# Shaping a nanobody's interface with PemK

The target was the bacterial growth inhibitor PemK.

Target sequence: MHKVGDIVLTPFPFTDLSGNKVRPALILGVQGGGDDVAVCFISSIPKNKSHKFDILIDSKDSYFPKTGLKLKSVIKATKIATLDKIVMLGKIGELDDKTMGKVKNVLKTYFEI

Starting nanobody, numbered sequentially along the chain: ELQLVESGGGLVQAGGSLTVSCAASGFPINEVWMGWSRQAPGKERELVAGIYGEEEPSYADTVKGRFTISRDNAKNTLYLQMNSLKPEDTAMYYCARTIELRGSEDYRIYWGQGTQVTVSG

Computed backbone of the complex, before any changes:
């Protein structure tokens, strides 16, 4: 059962015809009784880009092994998608409460709520 | 040298049970995501089950409660125990692993050759 804060592997890009590429994503919302979940994507840190809504996952953090990630990464909090959970490969880890709090705050600002 | 070799497929009557196996070589199966997919004739490939590290296994809703994924790290072998089989479970069953893309959090999927499971009604 997927829950908010889980880090999962899922096809990417979801409209890409290649079909063999997957990327970690953070579960943002789970619809009770339905198959849909809301996610945002996690990527390695881009060389020349920064966005004010990106949230760092530092590989030096003691919590990092529980994320299931391999590299210092960023949560692309505003790159949101709704996915059918049947296409997900499954959970690889989870986000700590502190970082999830940062994600929630960024989304409040982004959505102006 | 990376290899995934599926075996254990065959013909089984509806309501029966079958275990398919995937012998892996060239890597430890407990260090990557491993899974099973299936493809029935005329249908798209669908994920059936997956397992990673110490996380709970995941299952497609169509097989949940009937199928169990497991691995034996000492034998470096992935299993799919299939109970209460239905004609709709007839498919080629593929073992899969993730392959890390260097310098990225992205992955590719490597598929085995598959083993046929046929459920007669």
């Amino acid at each position: 059962m997927h829950k908010v804060g889980d880090i999962v592997l899922t096809p990417f890009p979801f409209t890409d015809l290649s079909g063999n590429k997957v990327r970690p994503a953070l579960i943002l919302g789970v619809q009770g009784g339905g198959d849909d979940v809301a996610v945002c994507f996690i990527s390695s840190i881009p060389k020349n880009k920064s966005h004010k809504f990106d949230i760092l996952i530092d590989s030096k953090d003691s919590y990092f092994p529980k994320t299931g990630l391999k590299l210092k990464s960023v949560i692309k909090a505003t790159k949101i998608a709704t996915l059918d959970k049947i296409v997900m490969l499954g959970k690889i880890g989870e986000l700590d409460d502190k970082t999830m709090g940062k994600v929630k705050n960024v989304l409040k600002t982004y959505f102006e709520i | 040298e990376l290899q995934l070799v599926e075996s254990g497929g065959g013909l089984v009557q509806a309501g029966g049970s079958l275990t398919v196996s995937c012998a892996a070589s060239g890597f430890p199966i407990n260090e990557v995501w491993m899974g099973w997919s299936r493809q029935a004739p005329g249908k798209e490939r669908e994920l059936v089950a997956g397992i990673y590290g110490e996380e709970e296994p995941s299952y497609a809703d169509t097989v949940k409660g009937r199928f169990t994924i497991s691995r034996d790290n000492a034998k470096n072998t992935l299993y799919l125990q299939m109970n209460s089989l239905k004609p709709e479970d007839t498919a080629m069953y593929y073992c899969a692993r993730t392959i890390e893309l260097r310098g990225s959090e992205d992955y590719r999927i490597y598929w085995g050759q598959g083993t046929q499971v046929t459920v007669s009604g």

All structures and binding outcomes here were computed, and none was checked by experiment.

## CDR1, CDR2 and the middle of CDR3

If the binder was given Gly50→Leu + Glu105→Tyr, it was predicted to bind the target far worse. In the parent sequence, Gly50 of CDR2 only grazed target Leu89. Glu105 of CDR3 sat among target Pro24, Ser44 and Leu69 to Leu71, hydrogen-bonding to Ser73 and the backbone of Lys70 and Leu71. The mutant had no reliable pose. Added bulk at either site may have spoiled the fit.

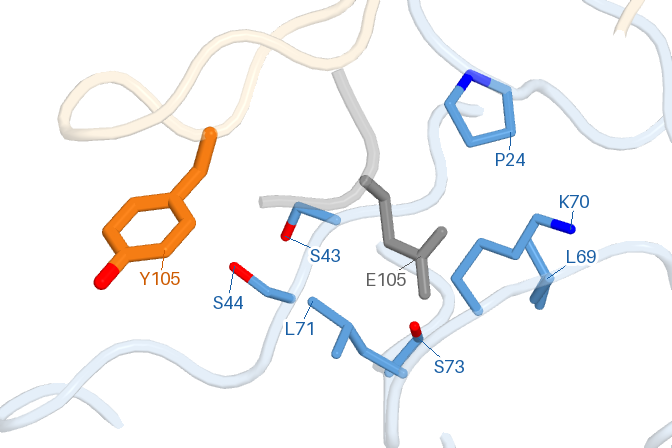
Glu105→Tyr laid onto the parent's pose near target Pro24, Ser44, Lys70 and Ser73, with the old side chain gray, the new one orange and target residues blue. The close-ups each come from a single predicted structure, whose polar contacts are dashed; the description keeps to bonds found in a majority of the models.

With Glu31→Tyr + Ser58→Thr, binding was expected to be comparable, and the parent sequence was kept. Glu31 of CDR1 had only brushed target Lys70, and tyrosine found no lasting contact. In CDR2, threonine lost Ser58's hydrogen bond to the backbone of target Leu89, which suggested that this bond mattered little.

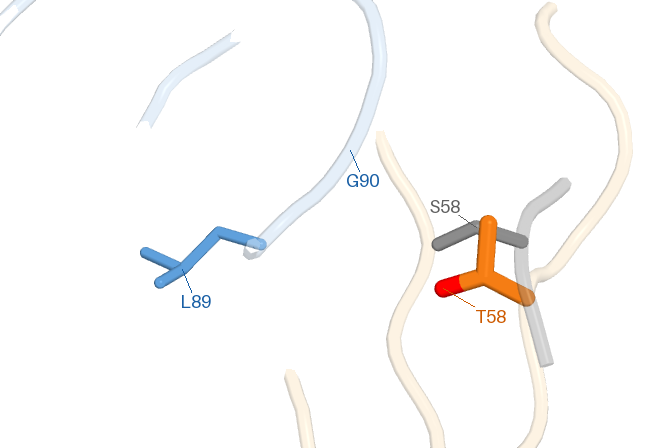
Ser58→Thr beside target Leu89 and Gly90.

The Trp33→Ile + Asp106→Ser mutant, modelled with the target, appeared to be a far weaker binder. Trp33 of CDR1 had rested on target Leu89 and hydrogen-bonded to its backbone, while Asp106 of CDR3 had formed salt bridges with target Lys21 and Arg23. Isoleucine lacks the broad ring and its hydrogen-bond donor, and serine lacks the charge. Either loss could explain why no dependable pose emerged.

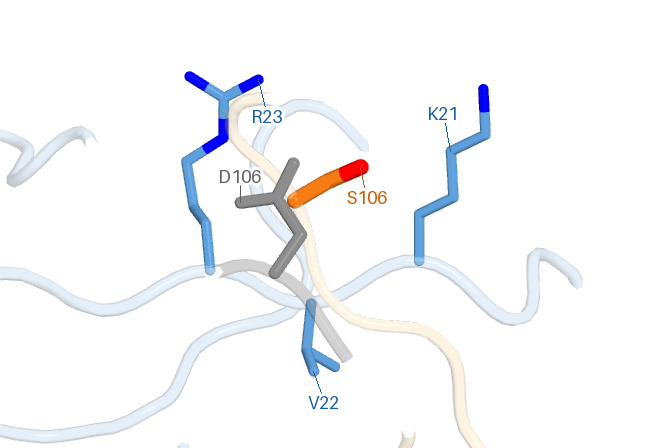
Asp106→Ser with target Lys21, Val22 and Arg23.

Versus the parent sequence, Tyr52→Gln + Glu105→Tyr was predicted to be the weaker binder. Tyr52 of CDR2 had hydrogen-bonded to target Lys70 and leaned on Ile92. Glutamine can make hydrogen bonds but offers less nonpolar surface. Like the earlier Tyr105 mutant, this one could not be placed with confidence, casting suspicion on a large ring at binder position 105 without isolating it.

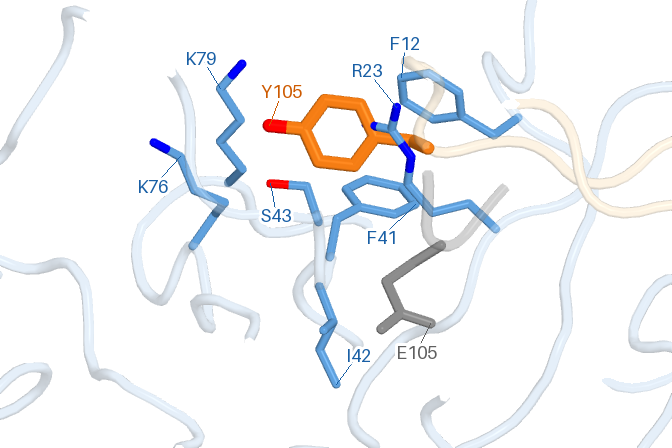
Glu105→Tyr laid onto the parent's pose, with target residues including Phe12, Arg23, Phe41 and Ser43.

## CDR3 along target Asn20 to Pro24

The Glu105→Met + Tyr107→Met mutant was expected to lose much of its affinity. Binder Tyr107 had lain against target Leu9 and Val22, its backbone hydrogen-bonded to that of Val22. Two flexible methionines replaced that ring and Glu105's carboxylate, perhaps leaving the loop poorly anchored, though there was no trustworthy pose to inspect.

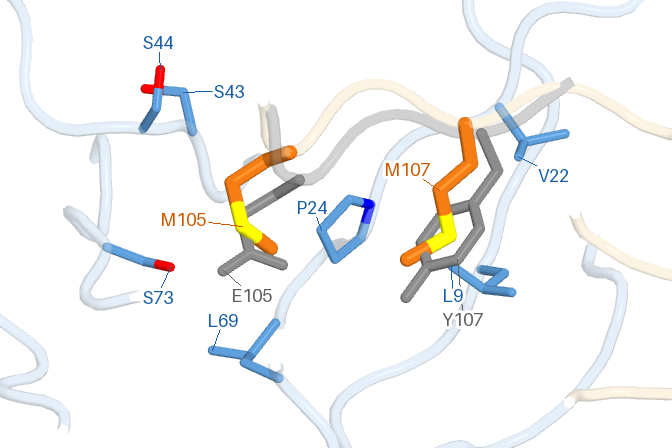
Glu105→Met + Tyr107→Met near target Leu9, Val22, Pro24 and Ser73.

Given Asp106→Asn + Tyr107→Leu, the binder was predicted to bind far worse. Asparagine has aspartate's shape but no charge to pair with target Lys21 and Arg23. Leucine is hydrophobic but has no flat ring to lay on target Leu9 and Val22. No clear pose resulted, so at least one of these resemblances was apparently not enough.

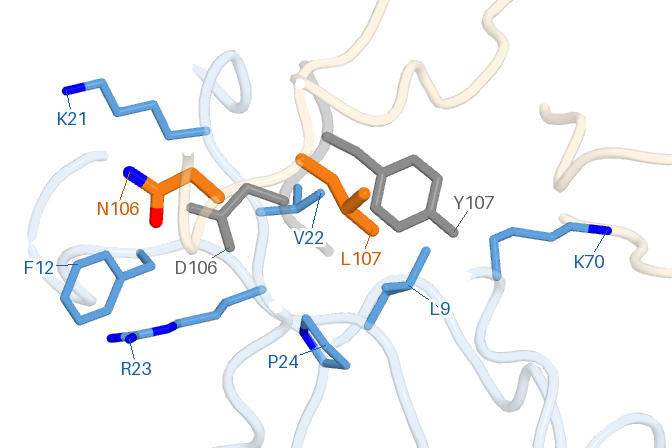
Asp106→Asn + Tyr107→Leu near target Leu9, Lys21, Val22 and Arg23.

When Gly50→Leu + Ile109→Met was made, computed binding was far poorer. Binder Ile109 had shared a backbone hydrogen bond with target Asn20 and touched Val22 and Leu89. The mutant's placement was uncertain. Both Leu50 mutants had now fared badly, hinting at little room around binder position 50, although each carried another mutation.

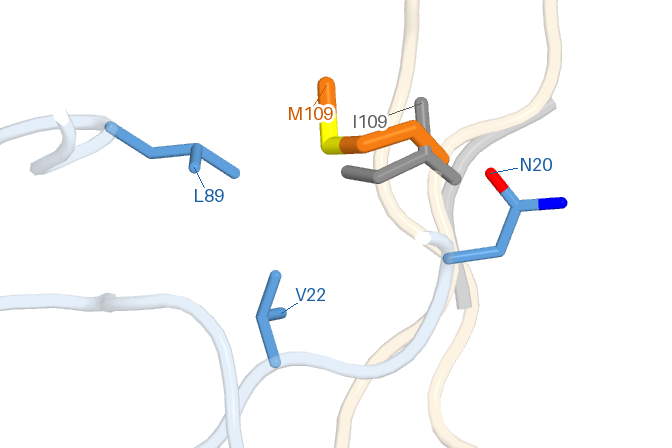
Ile109→Met laid onto the parent's pose beside target Asn20, Val22 and Leu89.

Modelled in the complex, Arg108→Gly + Ile109→Leu seemed a stronger binder, and it became the parent sequence. Arg108 had scarcely reached target Asn20, so little contact was lost with its side chain. Leu109 kept the backbone bond to target Asn20 and packed against Asn20 and Val22, leaving Leu89.

Elsewhere, binder Leu47 moved from target Leu89 to Val87, and binder Trp33 lost its hydrogen bond. Binder Tyr52 left target Ile92 for Gly90 and a hydrogen bond to the Lys91 backbone. Glycine's flexibility may have let the nanobody settle differently, but neither mutation was tested alone.

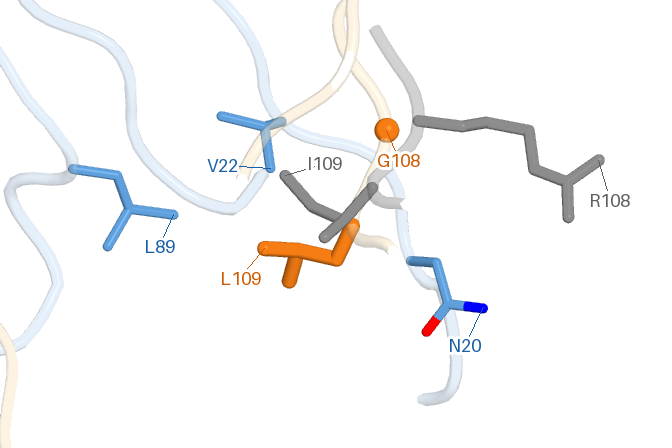
Arg108→Gly + Ile109→Leu with target Asn20, Val22 and Leu89.

Against this new parent, Tyr107→Trp + Leu109→Ala was predicted to be by far the weaker binder. Both original side chains had pressed on target Val22, and the mutant had no convincing pose. Tryptophan may have been too large for its site, alanine too small to cover the hydrophobic surface, or both.

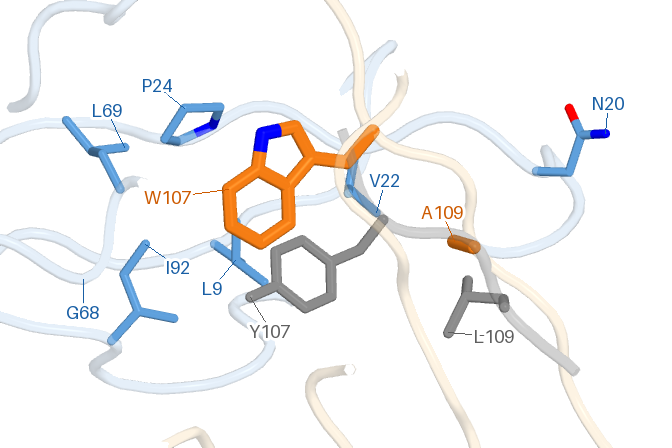
Tyr107→Trp + Leu109→Ala near target Leu9, Asn20 and Val22.

## CDR2 and the two sides of CDR3

The Tyr52→Phe + Glu105→Pro mutant was predicted to gain affinity, and both mutations were carried forward. Phe52 stayed on target Gly90 but lost the hydrogen bond to the Lys91 backbone, where binder Glu55 now made one. Pro105 gave up all of glutamate's hydrogen bonds and nestled against target Pro24, Ser43 and Ser44. Binder Glu100 gained packing on target Lys70, while binder Glu44 came near the like-charged target Asp16.

The old side chains' hydrogen bonds were evidently dispensable. Such bonds must repay the cost of shedding water, and a compact proline may have filled the site more cheaply while stiffening the loop. Phe52 could also have contributed.

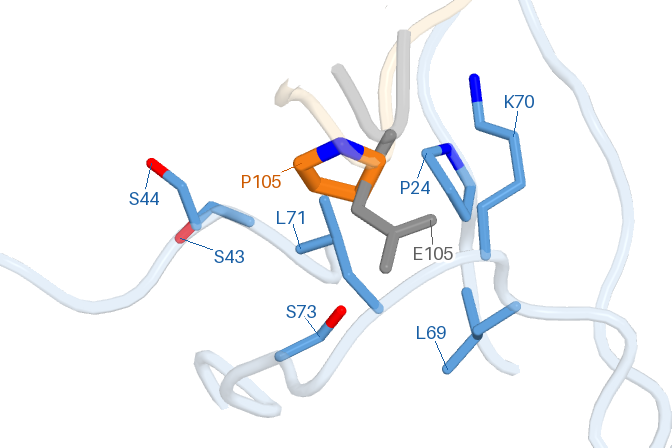
Glu105→Pro among target Pro24, Ser43, Ser44, Leu71 and Ser73.

If the binder was given Tyr59→Phe + Leu109→Trp, it was expected to bind better, and this mutant became the parent sequence. Position 59 in CDR2 only skimmed target Ile86 with either ring. Trp109 lost the backbone bond to target Asn20 but spread across Pro11, Leu17, Asn20, Val22 and Leu89, a largely nonpolar patch well suited to a broad indole.

Binder Thr98 also gained contact with target Val22, as did binder Pro105 with target Leu71, and binder Glu44 no longer sat near target Asp16. The contacts pointed toward tryptophan, though its effect was not separated from that of Phe59.

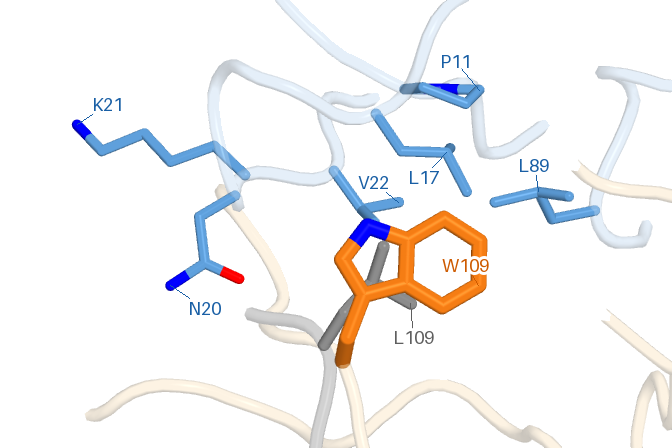
Leu109→Trp with target Pro11, Leu17, Asn20, Val22 and Leu89.

With Ser104→Leu + Tyr107→Phe, binding was predicted to be far poorer. Position 104 in CDR3 remained at the fringe of target Leu71, and Phe107 kept tyrosine's packing and backbone bond. Binder Phe52 slipped off target Lys91, and binder Pro105 off target Leu71, but these modest changes did not explain so large a drop.

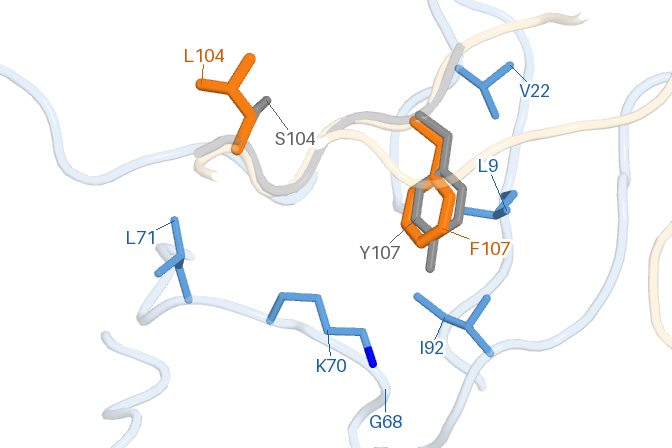
Ser104→Leu + Tyr107→Phe near target Leu9, Val22 and Leu71.

## Around target Leu9 and Leu89 to Ile92

The modelled Trp33→Leu + Phe52→Tyr mutant looked like a far weaker binder. Leu33 still met target Leu89, while Tyr52 kept target Lys91 but lost Gly90. In the binder's framework, Arg45 and Leu47 both left target Leu17, and Leu47 traded target Val87 for Leu89. New contacts by binder Glu55 and Leu101 did not compensate. A smaller residue at 33 may have shifted the whole nanobody, though the restored hydroxyl at 52 could have played a part.

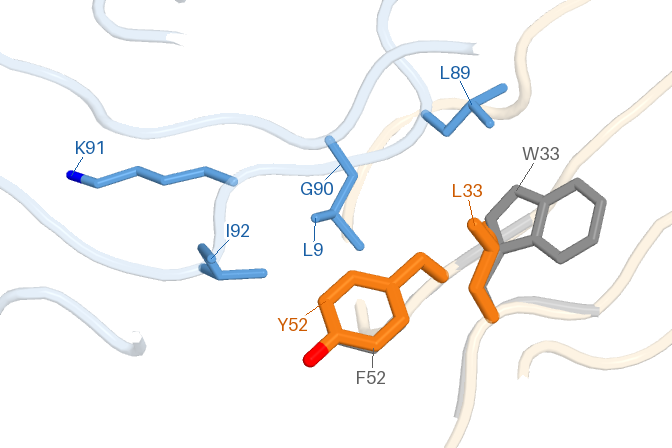
Trp33→Leu + Phe52→Tyr near target Leu89, Gly90 and Lys91, with the parent laid onto the mutant's pose.

Versus the parent sequence, Gly103→Glu + Tyr107→Arg was expected to be the weaker binder. Position 103 in CDR3 hardly met target Leu71 before or after. Arg107 preserved the packing on target Leu9 and Val22 and the backbone bond, but binder Thr98 lost target Leu89. Arginine's long stem may have partly replaced the ring, at the price of bringing a charge to a nonpolar site.

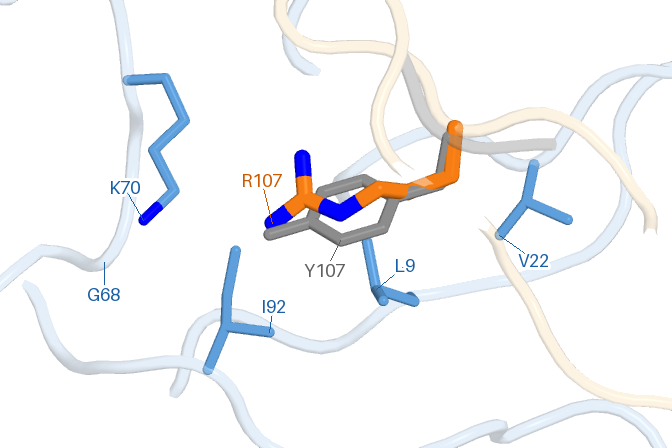
Tyr107→Arg near target Leu9, Val22, Lys70 and Ile92.

The Trp33→Val + Gly50→Thr mutant was predicted to lose a great deal of affinity. Both new side chains touched target Leu89, and binder Phe52 and Glu55 gained contacts along target Gly90 to Ile92. However, binder Arg45, Leu47 and Ser58 lost target Leu17, Val87 and Ile86, respectively. As with Leu33, reaching target Leu89 seemed insufficient when framework contacts fell away.

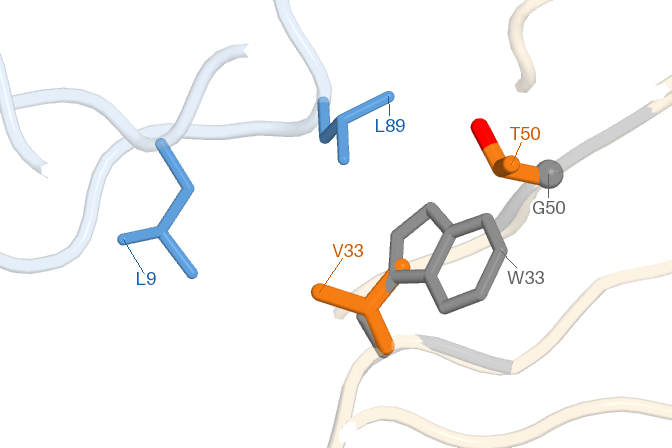
Trp33→Val + Gly50→Thr beside target Leu9 and Leu89, with the parent laid onto the mutant's pose.

Given Phe52→Glu + Ser104→Asp, the binder was expected to bind far worse. Phe52 had lain on target Gly90 and Lys91, whereas Ser104 had only glanced off target Leu71. The mutant had no reliable pose. Losing the ring was a plausible cause, as was adding negative charge close to the binder's own Glu55 and Asp106.

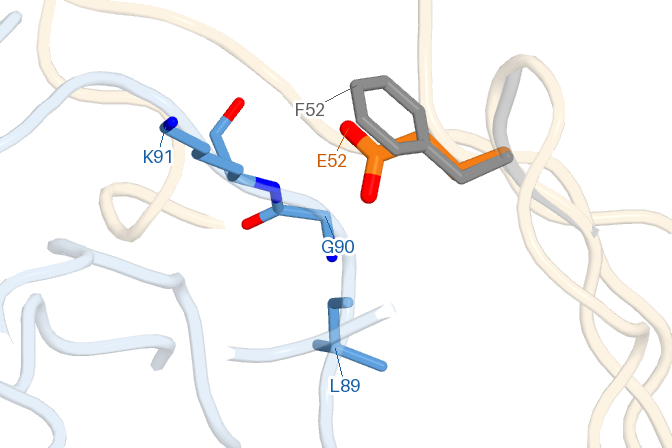
Phe52→Glu laid onto the parent's pose beside target Leu89, Gly90 and Lys91.

## The whole interface

The best design overall carried Tyr52→Phe + Tyr59→Phe + Glu105→Pro + Arg108→Gly + Ile109→Trp. Its interface was modelled with confidence, and it was predicted to bind far better than the starting nanobody.

Final sequence: ELQLVESGGGLVQAGGSLTVSCAASGFPINEVWMGWSRQAPGKERELVAGIFGEEEPSFADTVKGRFTISRDNAKNTLYLQMNSLKPEDTAMYYCARTIELRGSPDYGWYWGQGTQVTVSG

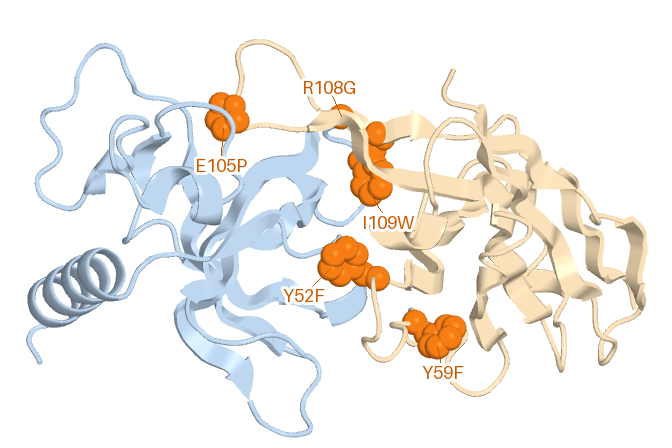
The final complex, with PemK pale blue, the nanobody pale orange and side chains that differ from the start as orange spheres.

The predictions favored broad aromatic cover of PemK's nonpolar surface. Binder Trp109 spanned target Pro11, Leu17, Val22 and Leu89, binder Tyr107 covered target Leu9 and Val22, binder Trp33 rested on target Leu89, and binder Phe52 lay on target Gly90 and Lys91. The nanobody's framework took part too, with Arg45, Leu47 and Trp111 gathered on target Leu17.

Around those rings, the favored design had a compact proline at 105 and glycine at 50 and 108. Complementary charges completed the interface: binder Asp106 with target Lys21 and Arg23, binder Glu100 with target Lys70, and binder Lys64 with target Asp35.

Because mutations came in pairs, the warnings for individual binder positions are inferences. The predictions disfavored mutants that shrank Trp33, enlarged Gly50, removed the ring at 52, put tyrosine or methionine at 105, neutralized Asp106 or cut position 109 down to alanine. They also went against every mutant that replaced Tyr107, even with another aromatic residue.